The target is a YozE SAM-like domain-containing protein from Enterococcus.

Target sequence: MQFKEFQEWLETNSTSKEVFLSKWSESQAEKNKKRQPKKRWDEKKVLRSGTEEWKRAVTGAYEKIKAQKGVPKFNGYQIWTDFIDEIGFVEMFDDSINELEFE

Starting nanobody binder, numbered sequentially along the chain: EVQLVESGGGLVQPGRSLTLSCAASGFTVSTNMMTWYRQAPGKQRELVAFIMARLIYYADSVKGRFTISRDNAKNSIYLQMNSLRPEDTALYYCAAANFLIPPPAGEPDYWGQGTQVTVSS

Here is the predicted structure of the unmutated complex.
Amino acid sequence: MQFKEFQEWLETNSTSKEVFLSKWSESQAEKNKKRQPKKRWDEKKVLRSGTEEWKRAVTGAYEKIKAQKGVPKFNGYQIWTDFIDEIGFVEMFDDSINELEFE
Amino acid sequence: EVQLVESGGGLVQPGRSLTLSCAASGFTVSTNMMTWYRQAPGKQRELVAFIMARLIYYADSVKGRFTISRDNAKNSIYLQMNSLRPEDTALYYCAAANFLIPPPAGEPDYWGQGTQVTVSS
Repeated sequence: MQFKEFQEWLETNSTSKEVFLSKWSESQAEKNKKRQPKKRWDEKKVLRSGTEEWKRAVTGAYEKIKAQKGVPKFNGYQIWTDFIDEIGFVEMFDDSINELEFE
Repeated sequence: EVQLVESGGGLVQPGRSLTLSCAASGFTVSTNMMTWYRQAPGKQRELVAFIMARLIYYADSVKGRFTISRDNAKNSIYLQMNSLRPEDTALYYCAAANFLIPPPAGEPDYWGQGTQVTVSS
């Protein structure tokens, strides 16, 4: 699979994006308490930065699957989704996000 | 703090067995790609086996002789080495790759200090 295709698939087959963004929002809320009022992040900035951090996490997962299956010219979707299901990747990814703590 | 501590190395005769252990702290082994590497004197470091979720991999040189396993309750991985040969002589490392952060060049994020295995008559 290509990265964008994988990201869309993962977001459809996992609820971890919502958990990730919630944890990010909570972390930024704690940091806002320590920021000067003029320098605090609004909701739009928190969401935008959280979306970028989420993309970095998805990149890490993508590189792990790509190392095993490459990016096939043909049947890449089926090859990747069959492999992901076989090894229980989504469960492991969801557990990793559930354990995540932002500093 | 992340730590990986290998143990169980030693001097053994050819054909004997050893079990290596790797105890992890500061992270969970079940949510990481856990790998055994080895490096013999004058050689490049080579991958021996890894475990990631339900995926297990062995290098061709050790298939059928070595077994990787994971004990989540002890937060540890093991390498059971049977039918040891002189060519298995190496420093054996436990390594971990953080699943969420891509490492530069695809390398593991954390390394243990290693445990020596010497197979000699």

All structures here, and all judgements of whether binding rises, falls or holds, are computed rather than measured.

Q: M52W replaces a binder CDR2 methionine that rests against target K64 and M92. Which is predicted to bind more tightly, the mutant or the starting design, our reference?

A: The reference. The mutant finds no reliable pose, perhaps because a rigid indole cannot fit where flexible methionine does.

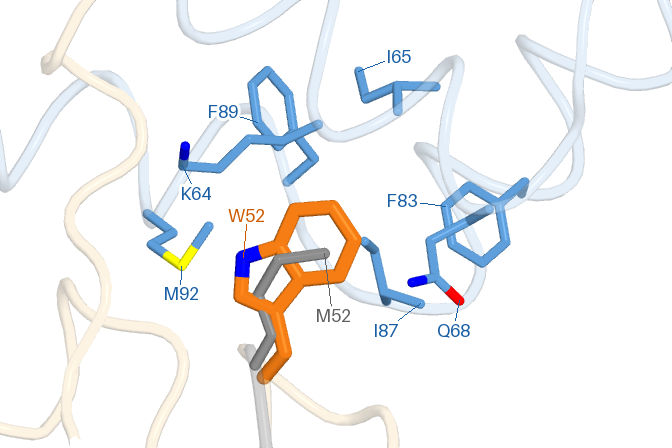
M52W near target K64 and M92, with the old side chain gray, the new one orange and target residues blue. Only one of the repeated predictions is pictured each time, with dashes for its possible hydrogen bonds; the text follows the consensus of the predictions, so the two can differ.

Q: Binder P103, in CDR3, only grazes target K64. Is predicted binding worse or better with P103T?

A: Better, and this mutant becomes the reference. The threonine makes no lasting contact, but binder L100 now reaches target L100, and binder P102 meets target R56. Removing a proline may let the loop settle more closely.

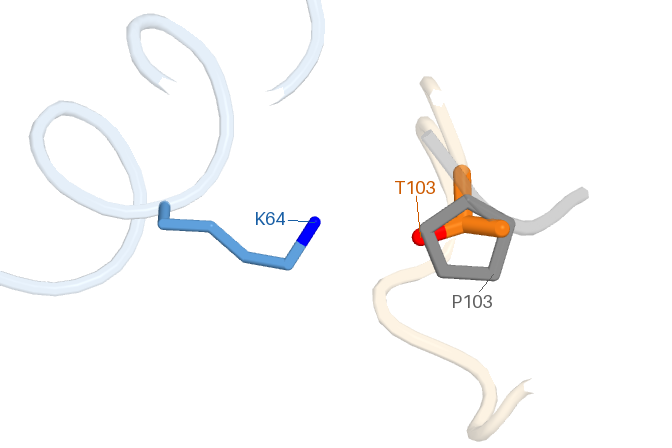
P103T beside target K64.

Q: Binder L100, in CDR3, touches target A57, F93, S96, I97 and L100. What verdict would you give L100I?

A: Unfavourable; predicted binding goes down. Isoleucine loses target F93 and S96, although binder F50 gains target Q68. Branching nearer the backbone probably suits this hydrophobic patch less well.

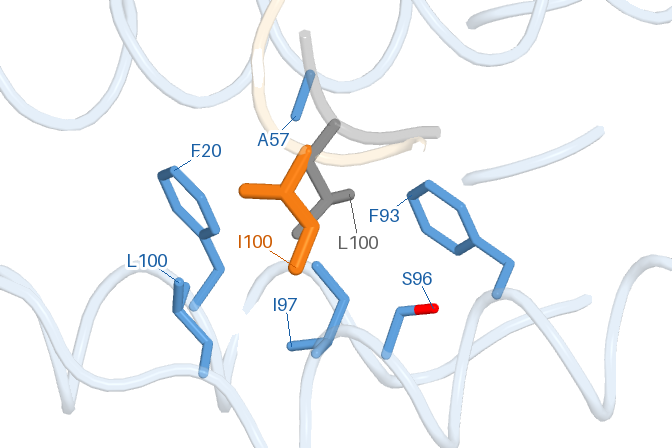
L100I among target A57, F93, S96, I97 and L100.

Q: Binder P102, in CDR3, lies against target R56 and T59. Is P102W a good or bad idea for binding?

A: A bad idea; predicted binding drops sharply. No dependable complex emerges, so the cause is uncertain, but tryptophan may crowd the target helix or change the loop's shape.

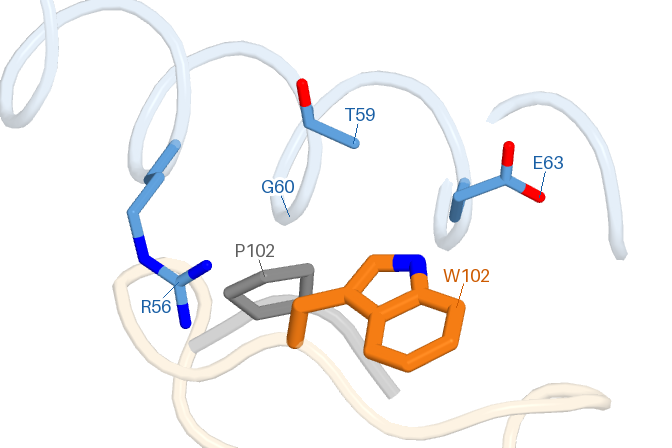
P102W near target R56, T59, G60 and E63.

Q: Binder T31, in CDR1, touches target D95, S96 and E99. In CDR3, F99 contacts target A61, K64, F89 and M92, and P102 meets target R56 and T59. Should T31F/F99Q/P102E go into affinity maturation?

A: No; it is predicted to undermine binding severely, and its placement is uncertain. Polar glutamine may suit the hydrophobic surface poorly, but no single replacement can be blamed.

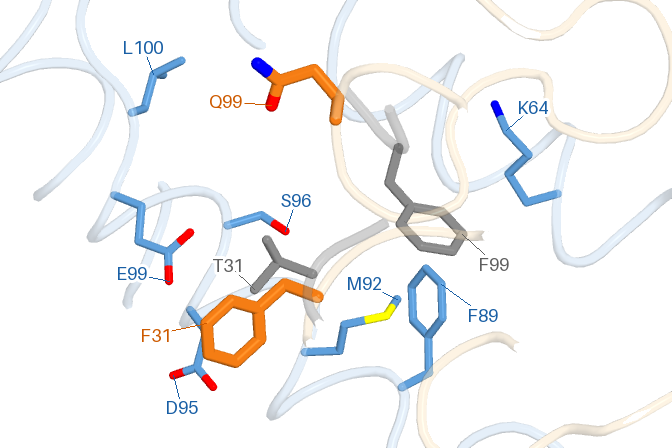
F99Q and T31F laid onto the reference pose, near target F89, M92, D95 and S96.

Q: L100F puts an aromatic ring in place of the binder leucine touching target A57, F93, S96, I97 and L100. Which should bind more tightly, mutant or reference?

A: The reference, by prediction. Phenylalanine keeps target F93, S96 and I97 but loses A57 and L100, suggesting that shape matters here as well as hydrophobicity.

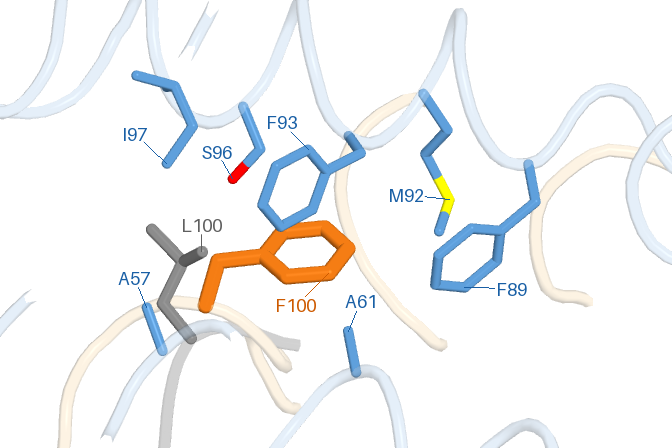
L100F among target A57, F93, S96 and I97.

Q: Binder R54, in CDR2, hydrogen-bonds to the backbone of target D85 and E86, and lies against I87 with a backbone-to-backbone bond. Is predicted binding worse or better with R54E?

A: Far worse, with no convincing pose. Glutamate cannot donate arginine's side-chain hydrogen bonds, and this acidic stretch probably repels it.

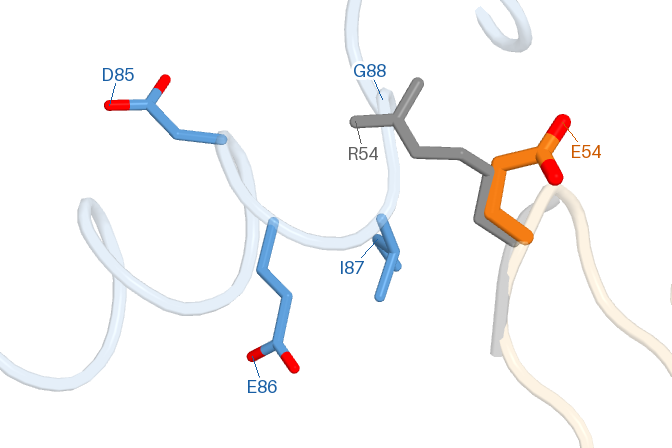
R54E beside target D85, E86 and I87.

Q: Binder T28, in CDR1, hydrogen-bonds to target E99. What is your verdict on T28K?

A: Neutral; predicted binding is about level, and the reference stays. Lysine forms a salt bridge with target E99. Binder M52 gains target K64 and binder F99 gains target F93, while the two chains' L100 residues part. These changes may roughly cancel.

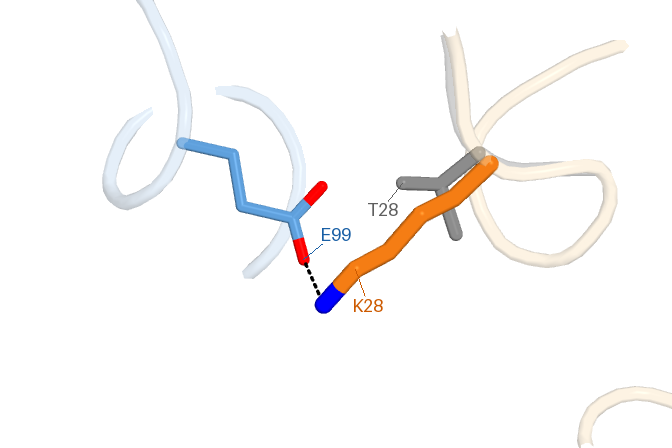
T28K beside target E99.

Q: Binder R54 holds target D85 through I87, binder A97 in CDR3 brushes target K64, and binder F99 contacts target A61, K64, F89 and M92. Is R54W/A97F/F99E a good or bad idea?

A: A bad one; computed binding falls steeply and no clear pose remains. Lost arginine bonds, added bulk and a charge facing hydrophobic residues could each contribute.

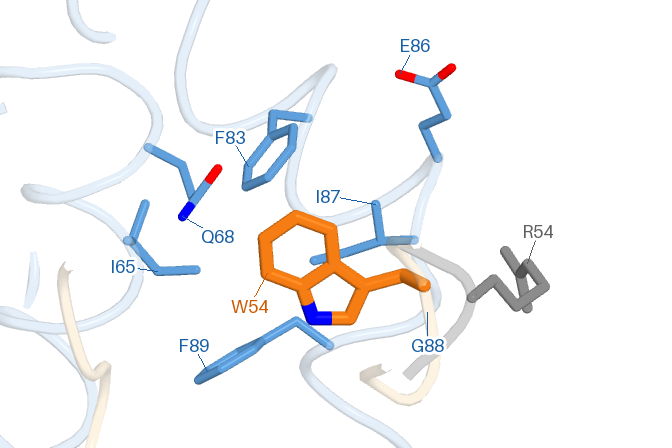
R54W laid onto the reference pose, near target F83, E86 and I87.

Q: Binder L55, in CDR2, nestles against target Q68, F83 and I87. Does L55M belong in an affinity-maturation round?

A: No; it is expected to weaken binding. Methionine touches the same residues, so the contacts do not explain the loss.

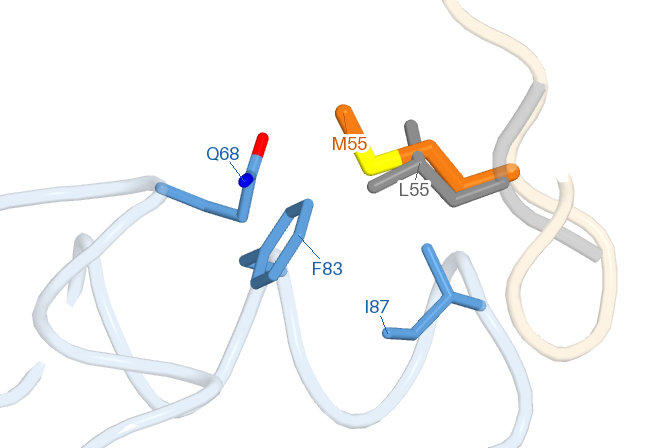
L55M among target Q68, F83 and I87.

Q: A53V enlarges a binder CDR2 residue that sits against target M92. Compared with the reference, is the mutant predicted to bind more or less tightly?

A: Much less tightly. It cannot be placed with confidence, which suggests too little room for valine's extra methyl groups.

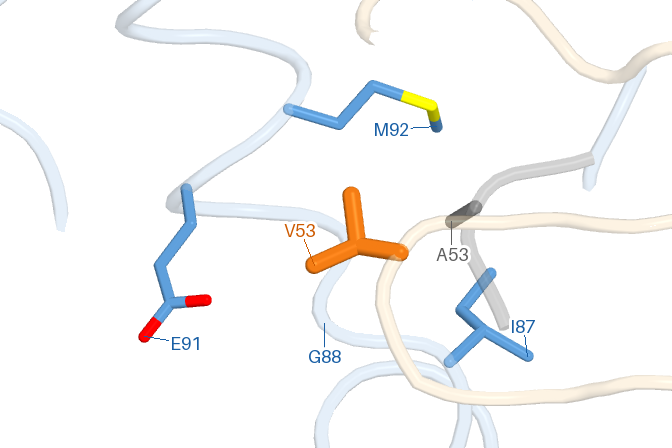
A53V near target I87, G88, E91 and M92.

Q: Binder F99 leans on target K64, F89 and M92 and shares a backbone hydrogen bond with A61. Is modelled binding worse or better with F99L?

A: Far better, and F99L joins P103T in the reference. Leucine keeps those contacts and adds target F93. Binder M52 meets target K64, while binder N98 and T103 gain backbone hydrogen bonds to target K64 and E63, respectively. The smaller hydrophobic side chain may let CDR3 seat more snugly.

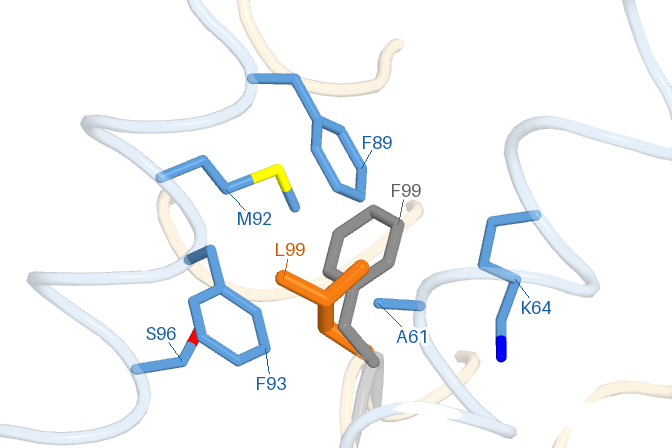
F99L among target A61, K64, F89, M92 and F93.

Q: Binder L99 now contacts target A61, K64, F89, M92 and F93. What verdict would you give L99D?

A: Strongly unfavourable; predicted binding plunges, with no trustworthy pose. Aspartate branches much as leucine does, so the likely problem is burying charge among hydrophobic residues.

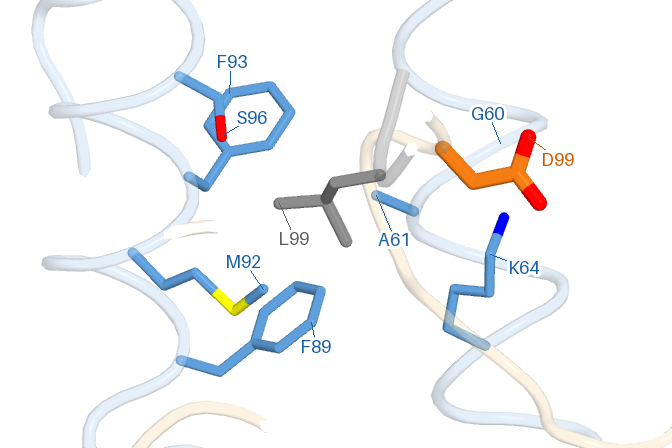
L99D laid onto the reference pose, near target K64, F89, M92 and F93.

Q: Binder R54 grips target D85 through I87, binder L99 sits by target F89, M92 and F93, and binder P102 touches target R56, T59 and G60. R54V/L99W/P102G: good idea or bad?

A: Bad; expected affinity drops greatly, and the complex is poorly defined. Missing hydrogen bonds, crowding and a looser loop are all plausible, and this mutant cannot separate them.

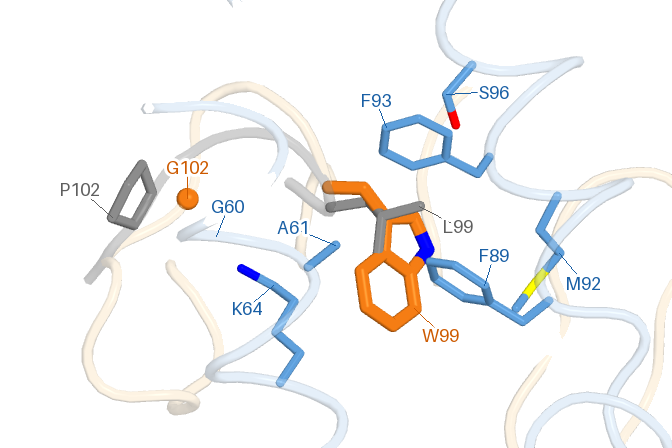
L99W and P102G near target G60, K64, F89 and F93.

Q: Binder T31 rests against target D95, S96 and E99, hydrogen-bonding to the last two. Should T31S go into affinity maturation?

A: No; it is predicted to reduce binding. Serine preserves the hydrogen bonds but loses the packing, so threonine's methyl group appears to matter.

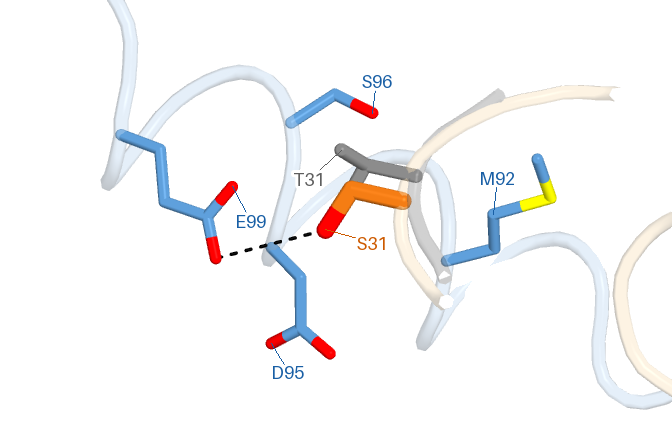
T31S beside target D95, S96 and E99.

Q: L100W enlarges the binder leucine that contacts target A57, F93, S96, I97 and L100. Which is modelled as the tighter binder, mutant or reference?

A: The reference, by a wide margin. Tryptophan hydrogen-bonds to target S96 but loses F93. Binder T31 loses its backbone bond to target S96, and binder L99 leaves target K64 and F89. The large ring seems to displace its neighbours.

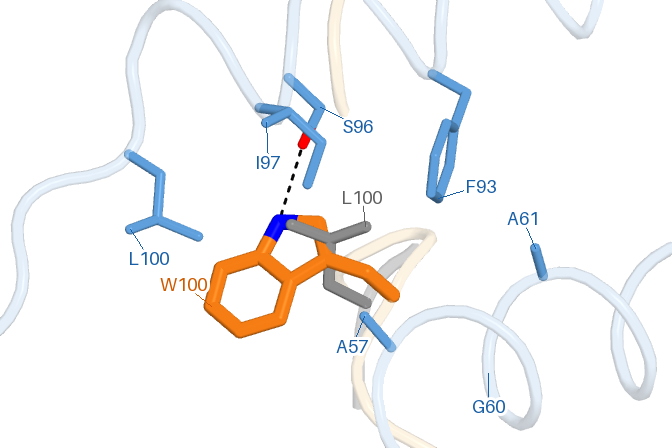
L100W among target A57, F93, S96, I97 and L100.

Q: Binder S30, in CDR1, skims target M92, binder R54 bonds to target D85 through I87, and binder L100 covers the patch around target I97. Is predicted binding worse or better with S30T/R54G/L100W?

A: Much worse, without a reliable pose. L100W was very costly alone and may be explanation enough; the effects of the other replacements are unresolved.

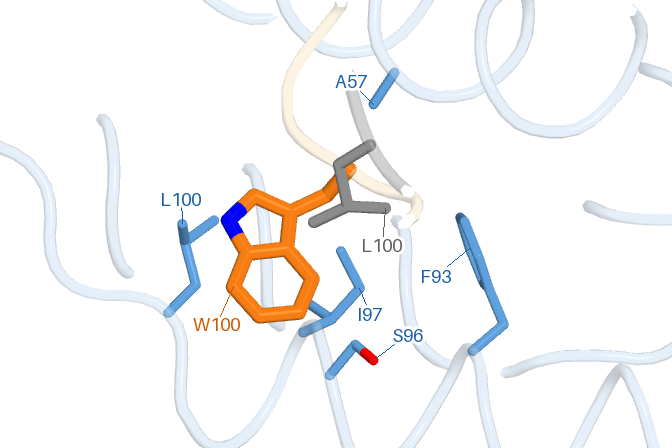
L100W from the triple mutant, near target A57, F93 and I97.

Q: In binder CDR1, T28 hydrogen-bonds to target E99 and M33 scarcely reaches target M92, while A105 in CDR3 has no stable contact. What is your verdict on T28S/M33V/A105G?

A: Favourable; predicted binding goes up, and all three enter the reference. Serine keeps the bond to target E99, valine meets target K64, and glycine still has no steady partner. The new valine contact may help, but its contribution is not isolated.

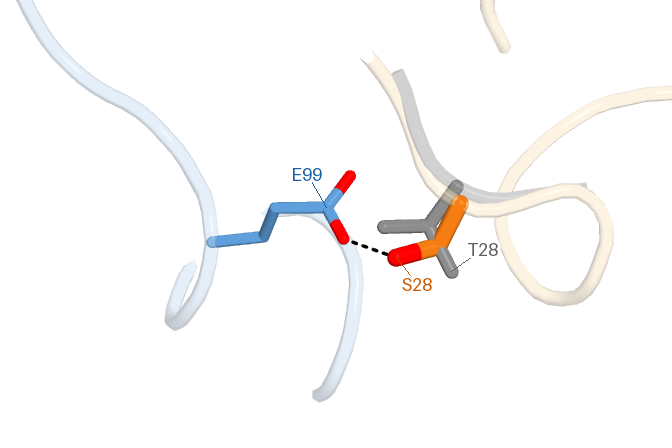
T28S beside target E99.

Q: Binder F50, in CDR2, lies against target Q68. Is F50W a good or bad idea for binding?

A: A bad idea; predicted binding drops. Tryptophan still touches target Q68, so the contacts leave the decline unexplained.

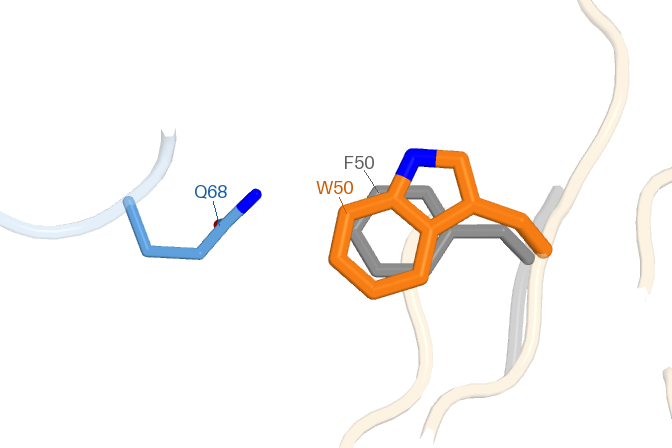
F50W beside target Q68.

The best design overall carries T28S/M33V/F99L/P103T/A105G. Its interface is modelled confidently, and it is predicted to bind far better than the start.

Final sequence: EVQLVESGGGLVQPGRSLTLSCAASGFSVSTNVMTWYRQAPGKQRELVAFIMARLIYYADSVKGRFTISRDNAKNSIYLQMNSLRPEDTALYYCAAANLLIPTPGGEPDYWGQGTQVTVSS

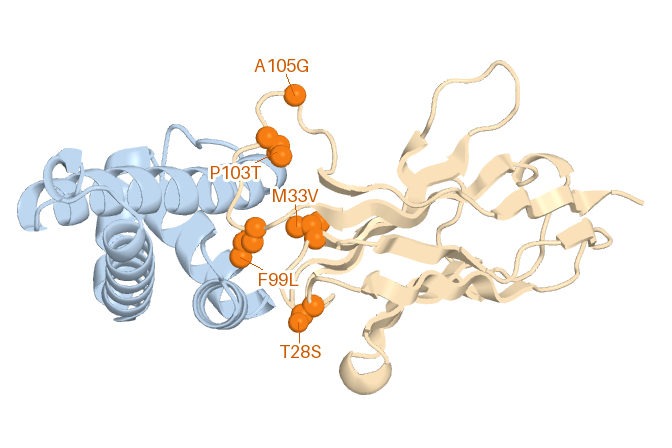
The final complex, with the target pale blue, the binder pale orange and side chains that differ from the start as orange spheres.

The predictions favour a binder whose CDR3 fits medium-sized hydrophobic side chains against the target's helices. Leucine does best among the residues tried at binder position 99, facing target F89, M92 and F93, and at position 100, facing target A57, F93, I97 and L100. Further along the loop, proline is preferred at 102 and threonine at 103, with backbone hydrogen bonds tying CDR3 to target A61, E63 and K64.

In CDR2, they favour arginine at 54 for the backbone of target D85 and E86, a small alanine at 53, and packing from binder F50, M52 and L55. In CDR1, threonine at 31 supplies both packing and hydrogen bonds, while position 28 appears to tolerate several polar partners for target E99. Binder S28, V33 and G105 are supported only as a set.

The predictions argue against acidic residues at binder positions 54 and 99, extra bulk at 50, 52, 53, 100 and 102, and even the conservative replacements T31S, L55M and L100I.